# Reading a minibinder's interface with NapF

The surface we are looking at belongs to the ferredoxin-type protein NapF from Escherichia coli O157:H7. It is made mostly of loops, which present hydrophobic side chains, charged groups and stretches of exposed backbone. A 90-residue minibinder covers it with four strands and their neighbouring loops.

Here is the target: MKIDASRRGILTGRWRKASNGIRPPWSGDESHFLTHCTRCDACINACENNILQRGAGGYPSVNFKNNECSFCYACAQACPESLFSPRHTRAWDLQFTIGDACLAYQSVECRRCQDSCEPMAIIFRPTLSGIYQPQLNSQLCNGCGACAASCPVSAITAEYLHAH

And here is the starting binder: DLIFDKIVRILRDNGVIILQEREKKYHTYDILILMIRHKNRDYILNVNKYDDGYVEVRLAPRDNQRARSFEADENESVKELSKKVEELLQ

Computed backbone of the complex, before any changes:
């Protein structure tokens, strides 16, 4: 197999891991989860809100496009490998980013993300032009994804909050 | 006893004004969300009470991304909780 020349310019394991999406809530250490997950779809099928899907490599991945996490723990309970953290721990440390498609960034009135945010992690701040724009406080965020689900232009994306 | 009631009482005893109060019940924990005013600055204070009695309290100014927090037990005494809340408020 002649893959050495094609590997040289494109791929790193670290980059692929960072771009492979978000594991279900309570998944713990990424490397440990991916090593022991059998890709059986039990957690995907157990999700009450249907936010889990097969992602890259057949591993479970979160998609907040249509719904949020209800923190029901059903995905963790369904796992035959018992890979998930205890239910009394935080589900995730996620960071949500409000991208350029945001209507408020286009000077269009929209507060849907703030209105859906139960922990009140999203505020709107005035800019120099007087137009209010959203800011999200990751330290207050519980990772539910309601803001992404409610966004009419799908401007909000999630990633793991960088290691602390 | 409800840890939420203890925290609200302690905040009021420390001169904190509660502007808005909400509760949300999730499947694995309950959250109290407070919008508060202390020394002319506004904050969001979240109290997560997990179903095993673990409590996490987070305080963040509304105007930046900094947060401070402490952990407690749902049965923690008012005296011990008051010390933690006072330290949080600085």
């Amino acid at each position: 197999m002649k893959i050495d020349a094609s590997r040289r310019g494109i791929l790193t394991g670290r980059w692929r891991k960072a771009s492979n999406g978000i594991r279900p809530p309570w998944s713990g250490d990424e490397s440990h989860f991916l090593t022991h997950c059998t890709r059986c779809d039990a957690c995907i099928n157990a999700c009450e809100n249907n936010i889990l899907q097969r992602g890259a490599g057949g591993y479970p991945s979160v998609n907040f496009k249509n719904n949020e996490c209800s923190f029901c723990y059903a995905c963790a309970q369904a796992c035959p490998e018992s890979l998930f953290s205890p239910r009394h721990t935080r589900a995730w440390d996620l960071q949500f980013t409000i991208g350029d498609a945001c209507l408020a960034y286009q000077s269009v009135e929209c507060r849907r993300c703030q209105d859906s945010c139960e922990p009140m992690a999203i505020i709107f701040r005035p800019t120099l032009s007087g137009i209010y724009q959203p800011q999200l406080n990751s330290q207050l965020c519980n990772g539910c994804g309601a803001c992404a689900a409610s966004c009419p232009v799908s401007a909000i994306t999630a990633e793991y909050l960088h290691a602390h | 006893d409800l840890i939420f009631d203890k925290i609200v009482r302690i905040l009021r005893d420390n001169g904190v004004i509660i502007l808005q109060e909400r509760e949300k019940k999730y499947h694995t924990y309950d959250i109290l969300i407070l919008m508060i005013r202390h020394k002319n600055r506004d904050y969001i204070l979240n109290v997560n009470k997990y179903d095993d009695g673990y409590v996490e309290v987070r305080l963040a100014p509304r105007d930046n991304q900094r947060a401070r927090s402490f952990e407690a037990d749902e049965n923690e005494s008012v005296k011990e909780l008051s010390k933690k809340v006072e330290e949080l408020l600085q």

Every structure we discuss, and every effect on binding, comes from computation rather than measurement. Each variant is made from the best design so far and compared with it.

## The fourth strand

We begin with R58K, which is predicted to improve binding greatly. The binder's Arg58 sits near the target's Arg90, one positive charge beside another. Lysine still has that neighbour, but it also hydrogen-bonds to the backbone of target Gln139 and rests against Leu140. Elsewhere, binder Arg22 trades its contact with target Met120 for a salt bridge to Glu118. Perhaps arginine's broad head simply fits poorly at position 58. We carry Lys58 forward.

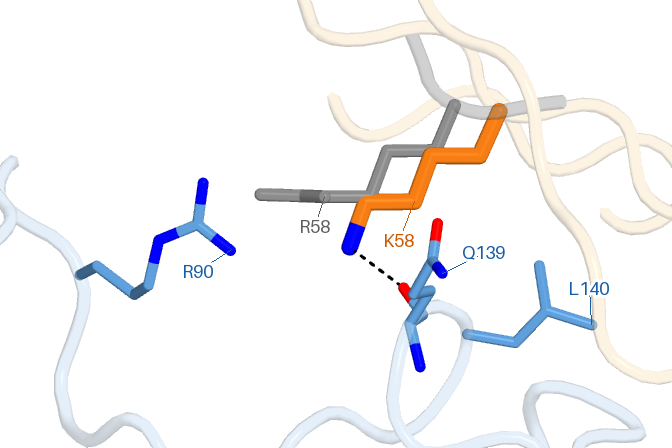
R58K beside target Arg90, Gln139 and Leu140, with the old side chain in gray, the new one in orange and target residues in blue. In every panel, a dashed line is a polar contact in that particular model; the text goes by what most predictions agree on, which may be fewer bonds.

On the same strand, Y54V leaves predicted binding about where it was. Neither tyrosine nor valine makes a lasting contact with NapF, which may be why the ring is dispensable. Tyr54 stays.

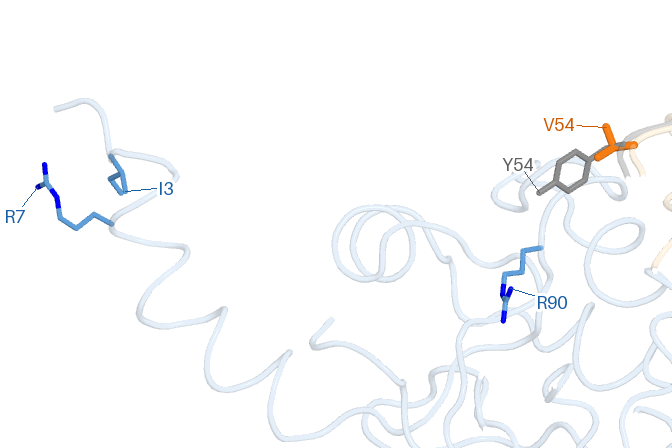
Y54V, shown with target Ile3, Arg7 and Arg90.

## Around the second strand, and out to a helix

Next comes H27Y, with no appreciable change in predicted binding. In the loop before the second strand, the binder's histidine touches target Ser70 and Cys72, while tyrosine keeps only Cys72. The larger ring seems to offer nothing extra, so we retain His27.

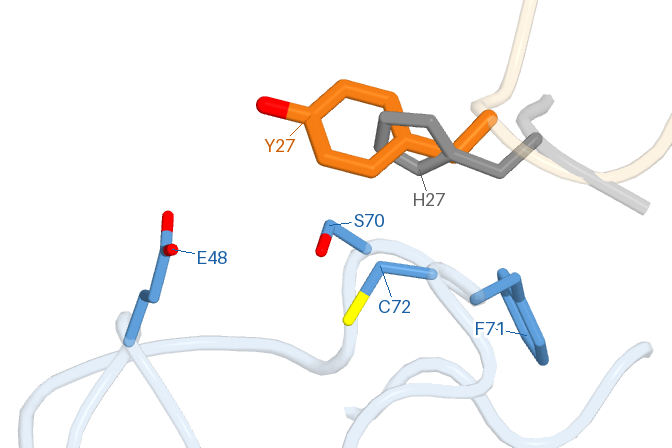
H27Y among target Glu48, Ser70, Phe71 and Cys72.

Within the strand itself, I31W is predicted to impair binding severely. The binder's Ile31 lies against target Pro119. With tryptophan, the binder cannot be placed reliably, so we have no new contacts to read. A plausible inference is that the double ring is too bulky for the space. We set it aside.

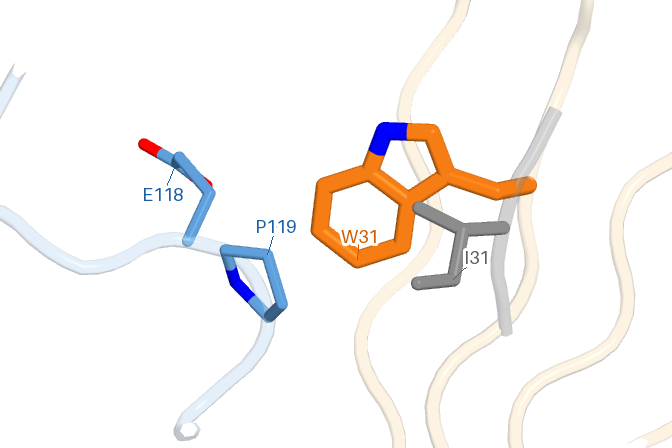
I31W next to target Glu118 and Pro119.

Out on the binder's second helix, E86M makes little difference to predicted binding. Neither glutamate nor methionine engages the target consistently from here, and the design keeps Glu86.

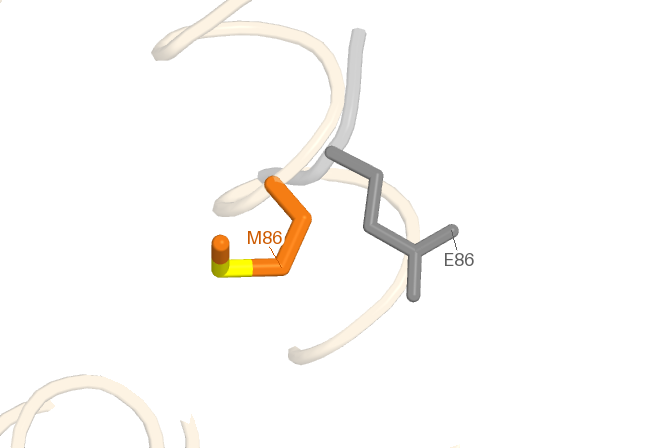
E86M, with no target residue near enough to be drawn.

Back on the second strand, I31L is predicted to improve binding. Leucine meets target Pro119 just as isoleucine does, and a salt bridge between binder Glu56 and target Arg90 disappears, so the contacts alone do not explain the gain. The two side chains are the same size but branch at different carbons, and leucine's shape may suit the proline ring better. Leu31 joins the design.

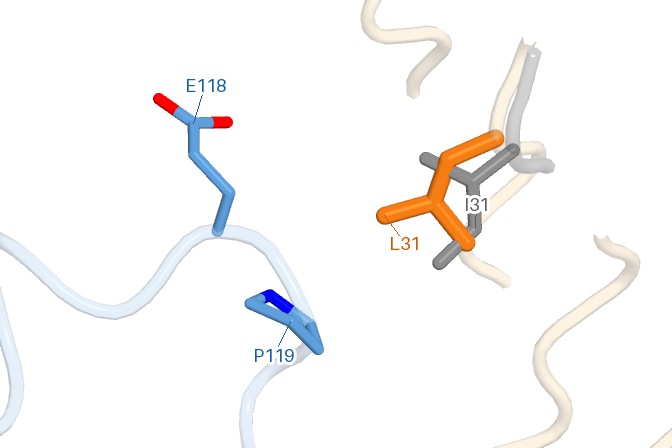
I31L alongside target Glu118 and Pro119.

## The loops facing target Arg87

For D51E, the prediction is improved binding. In this binder loop, both aspartate and glutamate lean on target Arg87 and form a salt bridge with it. Glutamate is one carbon longer, which may let the charges meet with less strain, although the pairing itself is unchanged. We keep Glu51.

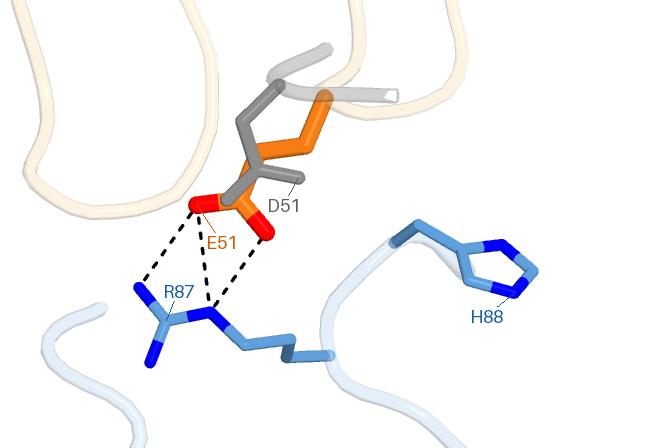
D51E with target Arg87 and His88.

In the loop before the second strand, T28M is predicted to impair binding sharply. The binder's Thr28 touches target Trp26 and Arg87, and holds the backbone of target Phe71 through both its own backbone and its hydroxyl. Methionine keeps the backbone pairing and reaches target Cys72 and Tyr73, but it has no hydroxyl. Binder Glu51 also loses its salt bridge to target Arg87. Broader contact apparently cannot repay those polar losses, and Thr28 remains.

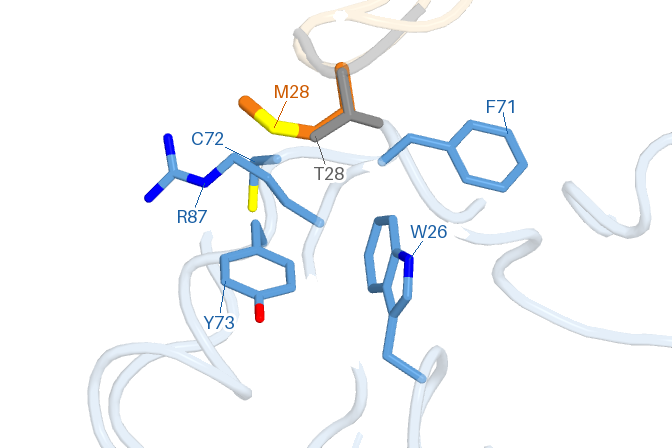
T28M surrounded by target Trp26, Phe71, Cys72, Tyr73 and Arg87.

## Across the sheet and its flanking loops

With I33N, predicted binding is essentially unchanged. On the binder's second strand, Ile33 lies against target Pro119 and Met120. Asparagine keeps the methionine contact and hydrogen-bonds to the proline's backbone. This looks like an even trade of hydrophobic contact for a polar one, and we do not take it forward.

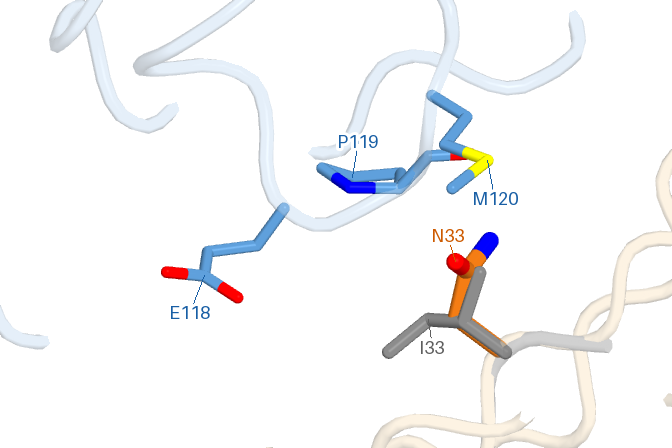
I33N near target Glu118, Pro119 and Met120.

N64S, in the loop after the fourth strand, is likewise predicted to leave binding much the same. The binder's asparagine only grazes target Arg125 and Asn137, and serine is just as loosely associated with Gln135 and Asn137. The best design so far stands.

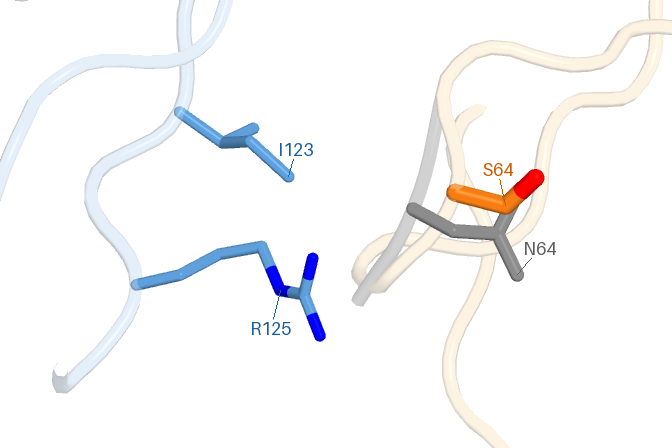
N64S, shown with target Ile123 and Arg125.

Now take Y29H, on the second strand, which is predicted to impair binding. The binder's Tyr29 does two jobs, resting against target Phe71 and hydrogen-bonding to Asn142. Histidine preserves the ring contact but loses the hydrogen bond, probably because it cannot reach as far as tyrosine's hydroxyl. Some contacts elsewhere on the sheet also drop away. We stay with Tyr29.

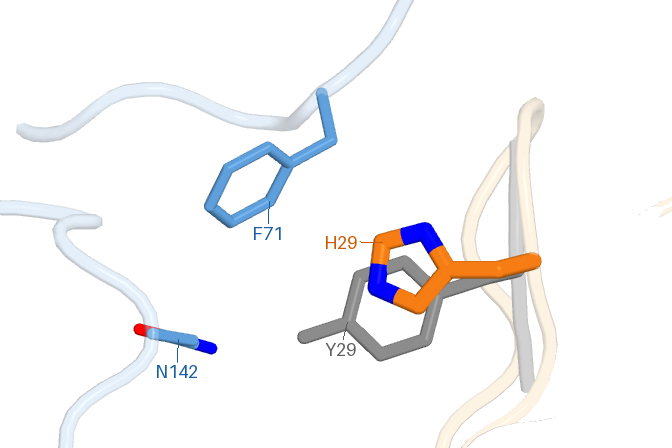
Y29H beside target Phe71 and Asn142.

One residue earlier, T28V is also predicted to impair binding. Valine has nearly threonine's shape, with a methyl in place of the hydroxyl. It still touches target Trp26 and Arg87 and now leans on Phe71, yet the hydrogen bonds to that residue's backbone are gone. Together with the methionine result, this suggests that the hydroxyl matters in a way that filling the space cannot replace. The binder keeps Thr28.

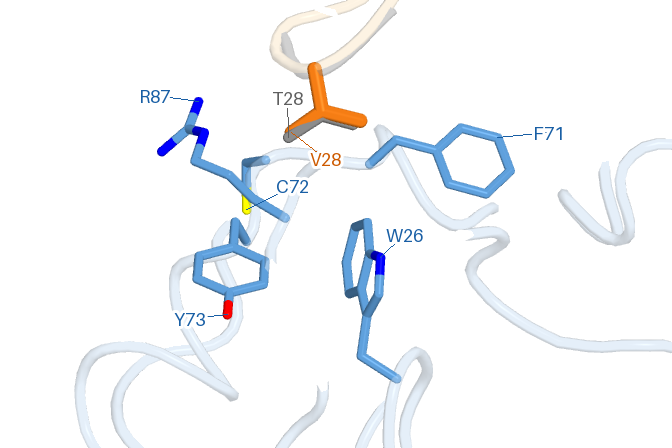
T28V among target Trp26, Phe71, Cys72, Tyr73 and Arg87.

The paired substitution I33S+N64S is predicted to improve binding slightly. Binder Ser33 retains isoleucine's contacts with target Pro119 and Met120 and adds a hydrogen bond to the backbone of Glu118. Binder Ser64 bonds through its own backbone to target Asn137, which asparagine only brushed. N64S alone is neutral, which hints at a role for Ser33, but without I33S alone we cannot separate that from a joint effect. Both serines go forward.

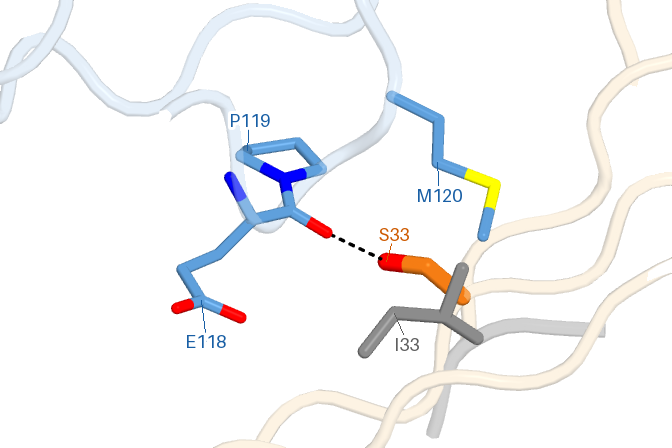
I33S with target Glu118, Pro119 and Met120.

## The outer strands

Returning to the fourth strand, we find that K58L hardly shifts predicted binding. Leucine gives up lysine's hydrogen bond to the backbone of target Gln139 and only skims Met1, Gln139 and Leu140. It also removes the positive charge beside target Arg90, so loss and relief may cancel. The earlier gain here may therefore owe more to removing arginine than to anything unique about lysine. Lys58 stays.

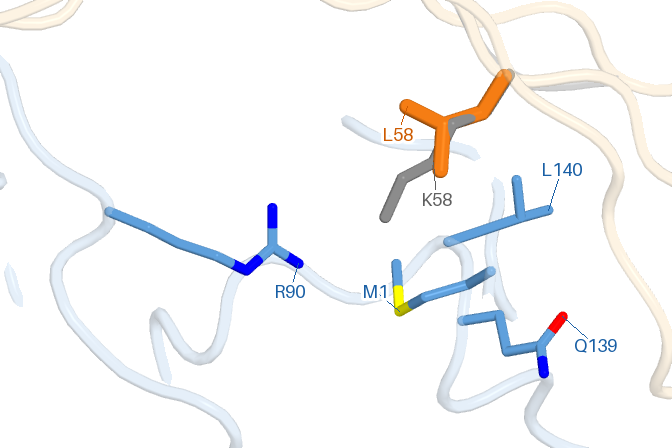
K58L near target Met1, Arg90, Gln139 and Leu140.

On the first strand, R22K is predicted neither to improve nor to impair binding noticeably. The binder's Arg22 hydrogen-bonds to the backbone of target Cys117 and lies along Glu118. Lysine loses that hydrogen bond, but forms a salt bridge with Glu118 and touches Met120. The two arrangements seem comparable, and we retain Arg22.

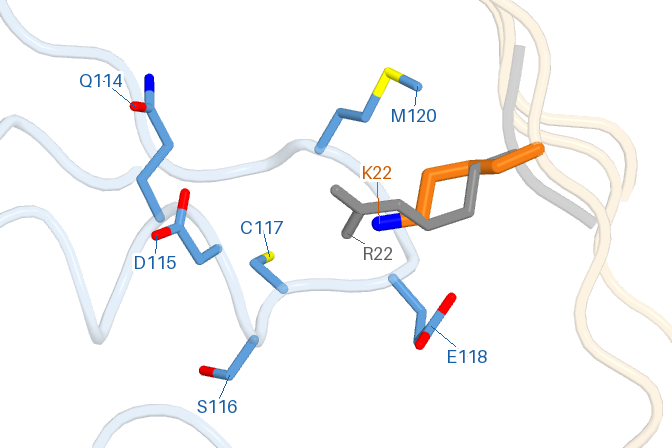
R22K beside target residues including Cys117, Glu118 and Met120.

## The whole interface

The best design overall carries I31L+I33S+D51E+R58K+N64S. Together these substitutions are predicted to improve binding greatly over the start, and the interface is modelled with confidence.

Here is its sequence: DLIFDKIVRILRDNGVIILQEREKKYHTYDLLSLMIRHKNRDYILNVNKYEDGYVEVKLAPRDSQRARSFEADENESVKELSKKVEELLQ

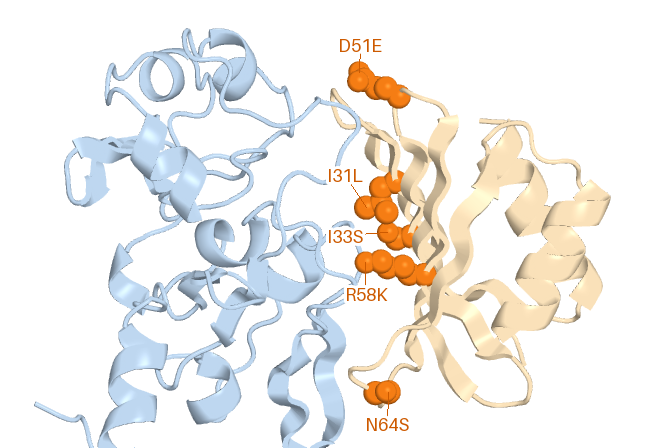
The final complex, with NapF in pale blue, the binder in pale orange and the side chains that differ from the start as orange spheres.

So what does NapF want from a binder? Around target Phe71, the predictions favor side chains that combine close contact with a hydroxyl: threonine at binder position 28 to bond with the target backbone, and tyrosine at 29 to reach target Asn142. Over target Glu118, Pro119 and Met120, they favor leucine at binder position 31 and, by a small margin, serine at 33 when paired with serine at 64. Opposite target Arg87, they prefer glutamate to aspartate at binder position 51. Binder Ile44 and Ala60 cover target Leu140, though no variant tests them.

At binder position 58, lysine is favored over arginine, and leucine does about as well as lysine. The alternatives tried at binder positions 22, 27, 54 and 86 make little difference. What the predictions tell us to avoid in the binder is arginine at 58, tryptophan's bulk at 31, and substitutions that give up the hydroxyl at 28 or 29.